Side-chain swaps in a minibinder for a bacterial DUF3037 protein

The target is a bacterial DUF3037 domain-containing protein, possibly a single domain of it. Its site combines helices bearing hydrophobic side chains, a short stretch of strand, and loops with exposed backbone.

Target sequence: MPVPNSFNYATVRVVPRVDRDEFVNAGVIVYSSEQNFLGARIEVNEARLRALWPALDVSMVERHLQAICRICVGDPAAGPIARLSKKERFYWLTAPRSAVIQISPVRTGLSSDPESLLNRLAQELVATV

Starting minibinder, 63 residues: MKPFKGMTVEELKEEVAENYPDFAKDLETFWYLDYLEQGQVSEEEFIEWVDEDFERYKKIMGQ

The predicted pose of the binder on its target:
Amino acid sequence: MPVPNSFNYATVRVVPRVDRDEFVNAGVIVYSSEQNFLGARIEVNEARLRALWPALDVSMVERHLQAICRICVGDPAAGPIARLSKKERFYWLTAPRSAVIQISPVRTGLSSDPESLLNRLAQELVATV
Amino acid sequence: MKPFKGMTVEELKEEVAENYPDFAKDLETFWYLDYLEQGQVSEEEFIEWVDEDFERYKKIMGQ
Repeated sequence: MPVPNSFNYATVRVVPRVDRDEFVNAGVIVYSSEQNFLGARIEVNEARLRALWPALDVSMVERHLQAICRICVGDPAAGPIARLSKKERFYWLTAPRSAVIQISPVRTGLSSDPESLLNRLAQELVATV
Repeated sequence: MKPFKGMTVEELKEEVAENYPDFAKDLETFWYLDYLEQGQVSEEEFIEWVDEDFERYKKIMGQ
């Protein structure tokens, strides 16, 4: 039987007030060296974010989150980081930060289809139920 | 490990634009200035964020 390949993933968090340490999951990033894959799904829940901070500029947050997607695909318009290898881009994106956009600890799993995995993780960890 | 501590925001922007133009472009991509302008962070917190990202940037880009 084929052995599934390893992958790394993390969730993307919006922390409207960093001093309060409260957040909403707003995306997932998946990286697989073996399958040459780096991808992200972003889903912004405006109502949840505004419940944490009513004055939040959600469109500004969305622009920042979409930059993550551009870096994942390697869009040169996203800047010099987007020209690095997928591994380097993943480590840049998932580095610990004290900013409004933060990343969960990186986790490891097994999958043979990183695109399907990305969709499933987004539904399970990010989508509103 | 705080190369911009003690600067004003304007001094930091000038320093980065003059000496680290590639980092200046990545900073614009992440929109850190938008957070400062919207009052979501203080100037002091903004400079700390930039210091942290700059140290990572130097390591990955070899500067």

None of these binders has been made or tested, so all structures and binding effects are predictions. Each step makes swaps in the template, the best binder so far, and is judged against it.

What do Y35N, Q38K and E52Q do to the starting binder? Predicted affinity is far higher, and this becomes the template. The start has no reliable placement, but now Asn35 hydrogen-bonds to the target backbone at Pro16 and Val18, and Lys38 grazes target Trp53. Gln52 makes no lasting contact.

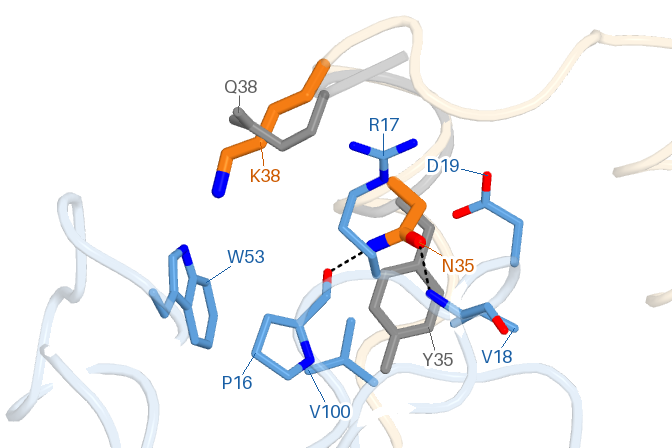
Y35N and Q38K near target Pro16, Val18 and Trp53, old binder overlaid on the new pose, with old side chains gray, new ones orange and target residues blue. Here and below, any dashes link polar atoms that lie close in one sampled model; only those that persist from model to model count as bonds in the text.

What if N35Y and K38Q reverse two of those swaps? The variant is predicted to bind far worse. It cannot be placed reliably, so E52Q, its only difference from the start, is not enough alone.

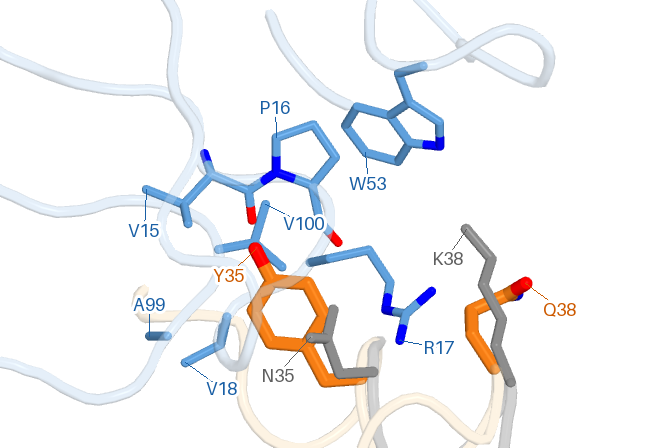
N35Y and K38Q overlaid on the earlier pose, near target Pro16, Val18 and Trp53.

How about D26Y, W31L and W49E? Predicted binding is essentially unchanged, and the template stays. Tyr26 trades a hydrogen bond to target Trp92 for bonds to the backbone of Ala78, Gly79 and Ile81. Leu31 still covers target Met60, Val61, His64 and Val100, while Glu49 leaves target Val18 and bonds to Ser98's backbone. Gains and losses may cancel.

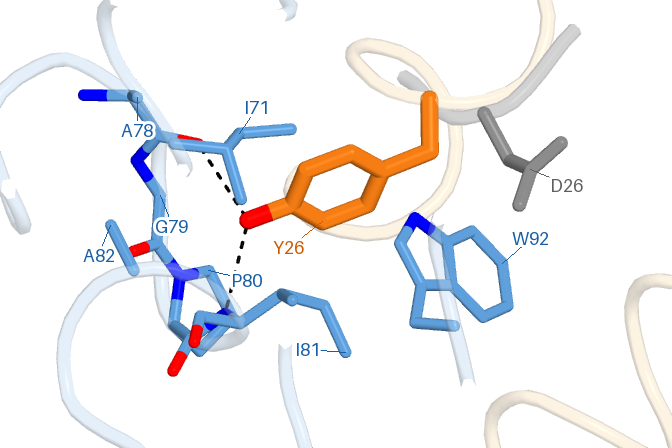
D26Y beside target Ala78, Gly79, Ile81 and Trp92.

And D26L with W31V? The predicted effect is strongly negative, and no dependable pose remains. Leucine cannot reproduce Asp26's hydrogen bond to target Trp92, and valine may be too small for the patch Trp31 covers.

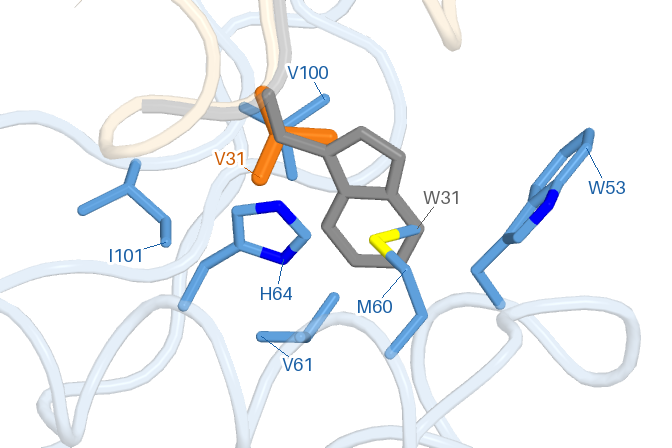
W31V with target Met60, Val61, His64 and Val100.

What comes of D22W and Y32M? Predicted affinity is much lower. In the template, Asp22 touches target Pro80 and Tyr32 lies along target Arg97, Ser98 and Ala99. Added bulk or the lost ring could be responsible, but the variant's placement is too uncertain to tell.

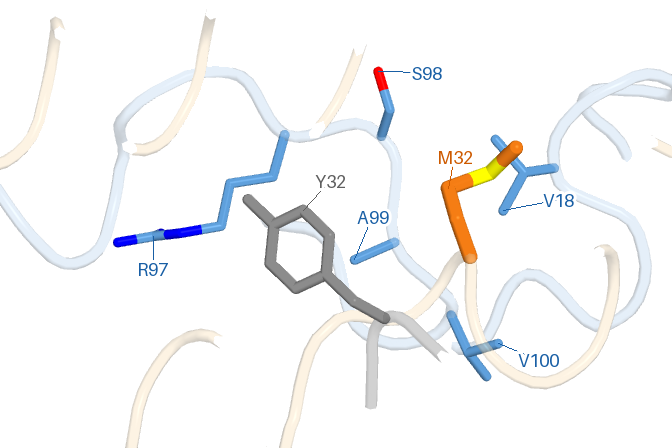
Y32M overlaid on the earlier pose, by target Arg97, Ser98 and Ala99.

How do F30Y and W31S fare? They are predicted to destabilize the complex greatly. Tyr30 hydrogen-bonds to target Leu93 and Arg97 but lacks Phe30's backbone pairing with target Val100 and Ile101. Ser31 offers a hydrogen bond to target His64 in place of broad packing. The new polar contacts apparently cannot repay those losses.

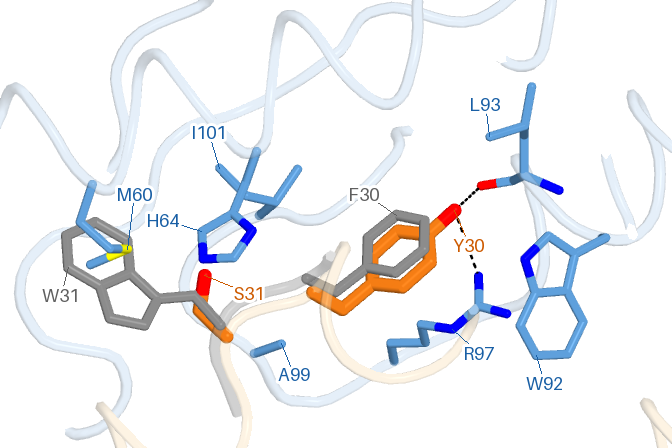
F30Y and W31S among target His64, Leu93, Arg97 and Ile101.

What about D53L and Y57W? Predicted binding is reduced. Leu53 meets target Trp92, and Trp57 keeps the tyrosine's contacts with target Ile81 and Trp92. The cost may lie elsewhere, as binder Glu28 and Phe30 lose their backbone hydrogen bonds to the target.

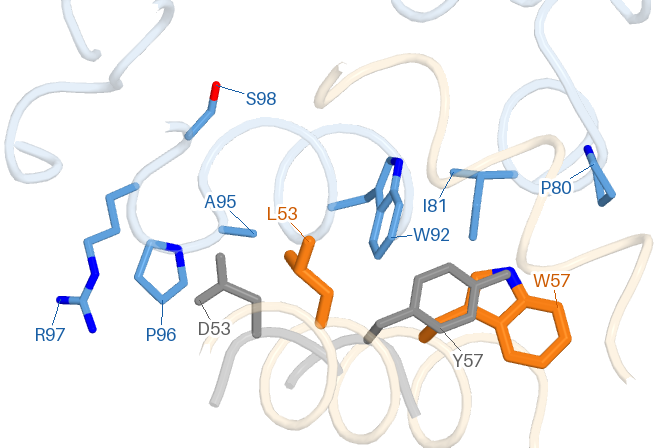
D53L and Y57W near target Ile81, Trp92 and Arg97.

What happens with N35Y and Q52E? Predicted binding is improved, giving a new template. Tyr35 reaches further than asparagine, lying against target Arg17, Val18 and Ser98 through Val100, and bonding to the backbone of Val15 and Ala99. Glu52 has no stable target partner, so the tyrosine is the likelier cause.

Binder Lys38 now bonds to the backbone of target Pro16. It is the only remaining difference from the start, which isolates Q38K as beneficial and suggests that losing it sank the second step.

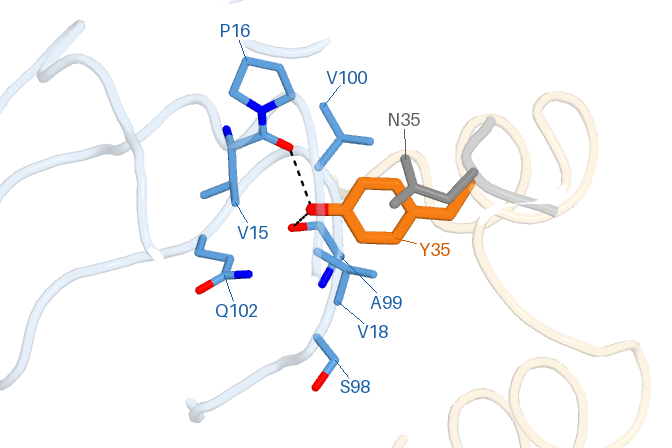
N35Y among target Val15, Val18, Ser98 and Ala99.

Where do K25L and I60E lead? Predicted affinity is far lower, with no trustworthy placement. Leucine cannot replace Lys25's hydrogen bond to the backbone of target Ala77. Glutamate brings charge where Ile60 meets target Tyr91 and Trp92, probably a poor match for those rings.

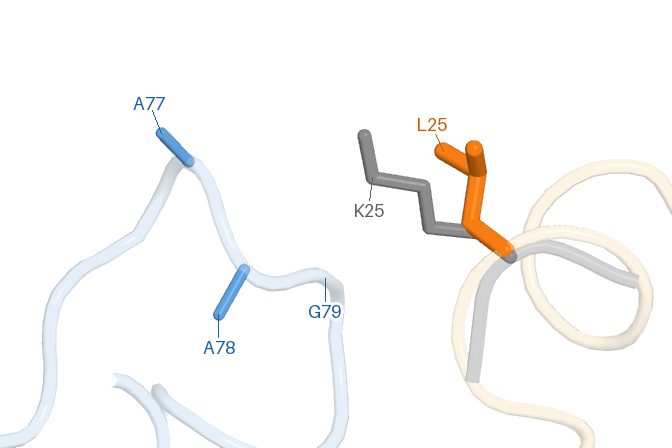
K25L overlaid on the earlier pose, beside target Ala77, Ala78 and Gly79.

Do W31I and D53E change things? The pair is predicted to bind much worse. Ile31 keeps target Met60 and His64 but loses Trp53, Val61 and Val100. Glu53 preserves the salt bridge to target Arg97, yet gives up aspartate's packing against that residue and Trp92.

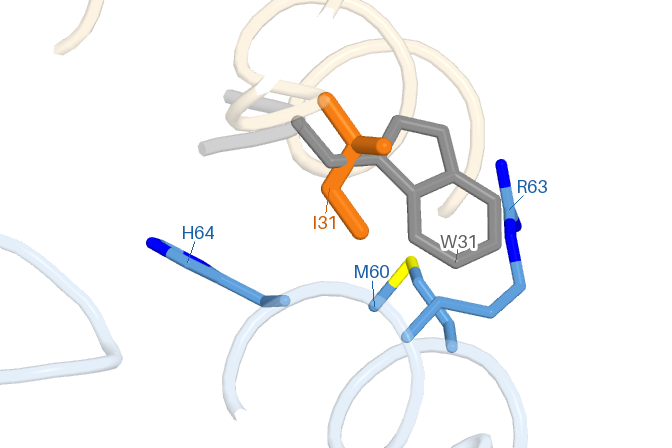
W31I by target Met60, Arg63 and His64, old binder overlaid on the new pose.

What of D26E and Y32F? Predicted binding is sharply reduced, and the binder moves. The longer Glu26 still bonds to target Ile81 but leaves Gly79 and Trp92. Phe32, lacking the hydroxyl, only brushes target Ala99. Even conservative swaps can evidently upset this fit.

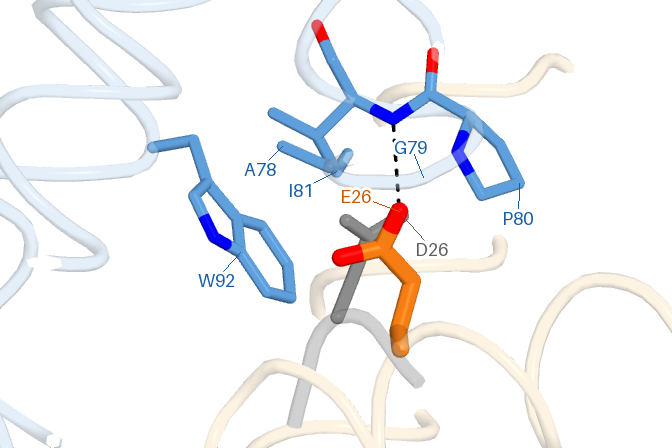
D26E near target Gly79, Pro80, Ile81 and Trp92.

How does the template take L27F, T29I and Y57N? The predicted effect is heavily negative, leaving no credible pose. Larger residues may crowd the spots where Leu27 skims target Trp92 and Thr29 meets target Ala67, while asparagine lacks the ring that Tyr57 lays against target Ile81 and Trp92.

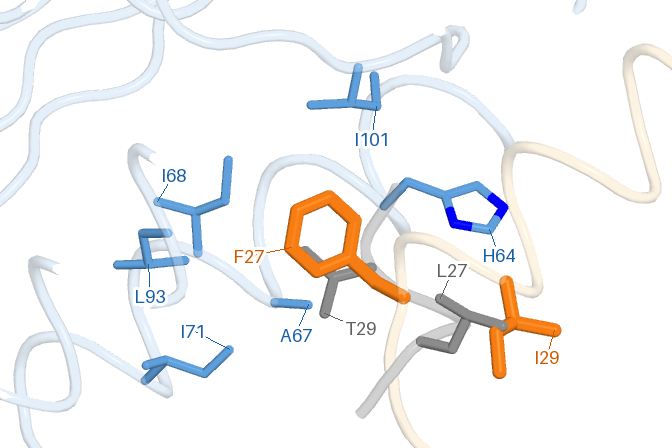
L27F and T29I overlaid on the earlier pose, near target His64, Ala67 and Ile71.

What follows from K25E and W31V? They are predicted to destabilize the complex severely. The binder repositions and forms new salt bridges, including one from Glu25 to target Arg83, but Val31 retains only target His64. The charge pairs seem not to make up for lost hydrophobic coverage.

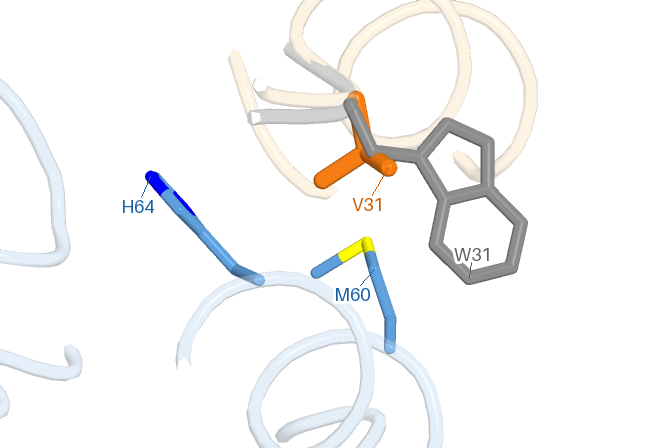
W31V by target Met60 and His64, old binder overlaid on the new pose.

And D26F with W31L? Predicted affinity is much lower. In an altered pose, Phe26 lacks aspartate's bond to the backbone of target Ile81, and Leu31 reaches only target Arg63 and His64. Leu31 is tolerated in the third step, so its effect probably depends on the residues around it.

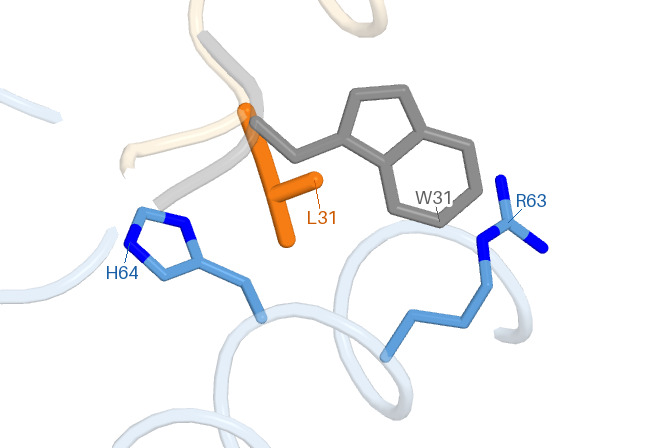
W31L by target Arg63 and His64, old binder overlaid on the new pose.

What do E28N and I60F bring? This variant is predicted to bind far worse. Asn28 loses Glu28's backbone hydrogen bond to target His64, while Phe60 keeps isoleucine's partners, target Tyr91 and Trp92. The binder sits differently, and either swap could be why.

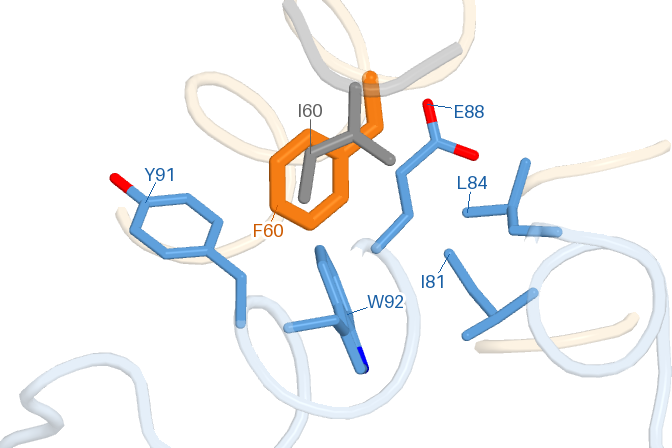
I60F near target Leu84, Tyr91 and Trp92.

How about L27A and W49I? They are predicted to stabilize the complex, and both enter the template. Ala27 still only skims target Trp92, and Ile49 still touches target Ser98, so local contacts do not explain the gain. Smaller side chains may let neighbors settle: binder Tyr32 gains a hydrogen bond to target Arg97 and binder Gln40 meets target Val18, though binder Trp31 loses target Trp53.

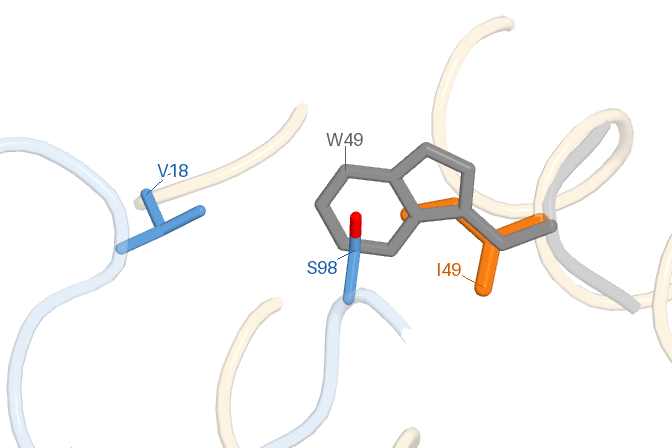
W49I beside target Val18 and Ser98.

What do D53L and Y57W do on this template? Predicted binding is greatly reduced. Leu53 forfeits the salt bridge to target Arg97, although Trp57 holds target Ile81 and Trp92. The binder is displaced, and its Phe30 again loses backbone pairing with the target.

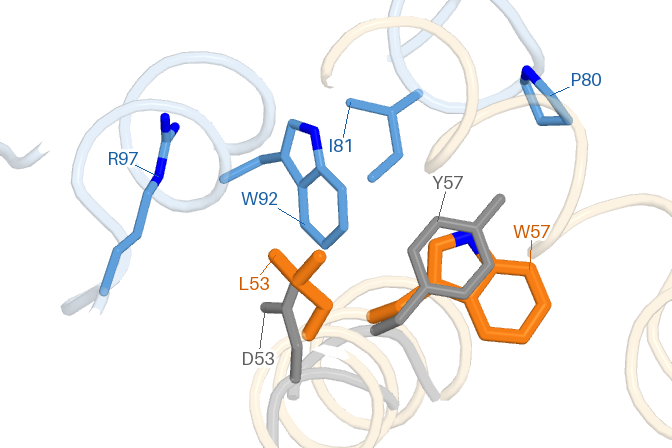
D53L and Y57W with target Pro80, Ile81, Trp92 and Arg97.

The best design overall carries L27A, Q38K and W49I. It has a confidently modelled interface and is predicted to bind far better than the start.

Its sequence: MKPFKGMTVEELKEEVAENYPDFAKDAETFWYLDYLEKGQVSEEEFIEIVDEDFERYKKIMGQ

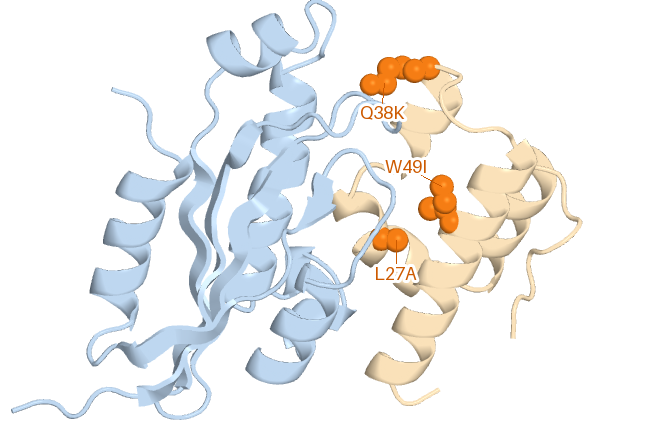
The whole final complex, target pale blue and binder pale orange, with the side chains from L27A, Q38K and W49I as orange spheres.

The predictions favor an aromatic center on the binder. Phe30 rests against target Trp92 and pairs its backbone with target Val100 and Ile101, Trp31 covers the target's patch of Met60, Val61, His64 and Val100, and Tyr32 and Tyr35 line the target loop around Ser98. Around that center, they favor Lys38 bonding to the backbone of target Pro16, Asp26 to that of target Ile81, and Asp53 pairing with target Arg97. Binder Tyr57 and Ile60 add nonpolar surface against target Trp92, and smaller nonpolar residues suit binder positions 27 and 49 when introduced together.

Most swaps come in groups, so individual blame is uncertain. Still, the predictions generally argue against shrinking binder Trp31, giving up Lys38 or Asp53, putting charge at position 60, or gaining side-chain contacts at the expense of Phe30's backbone pairing.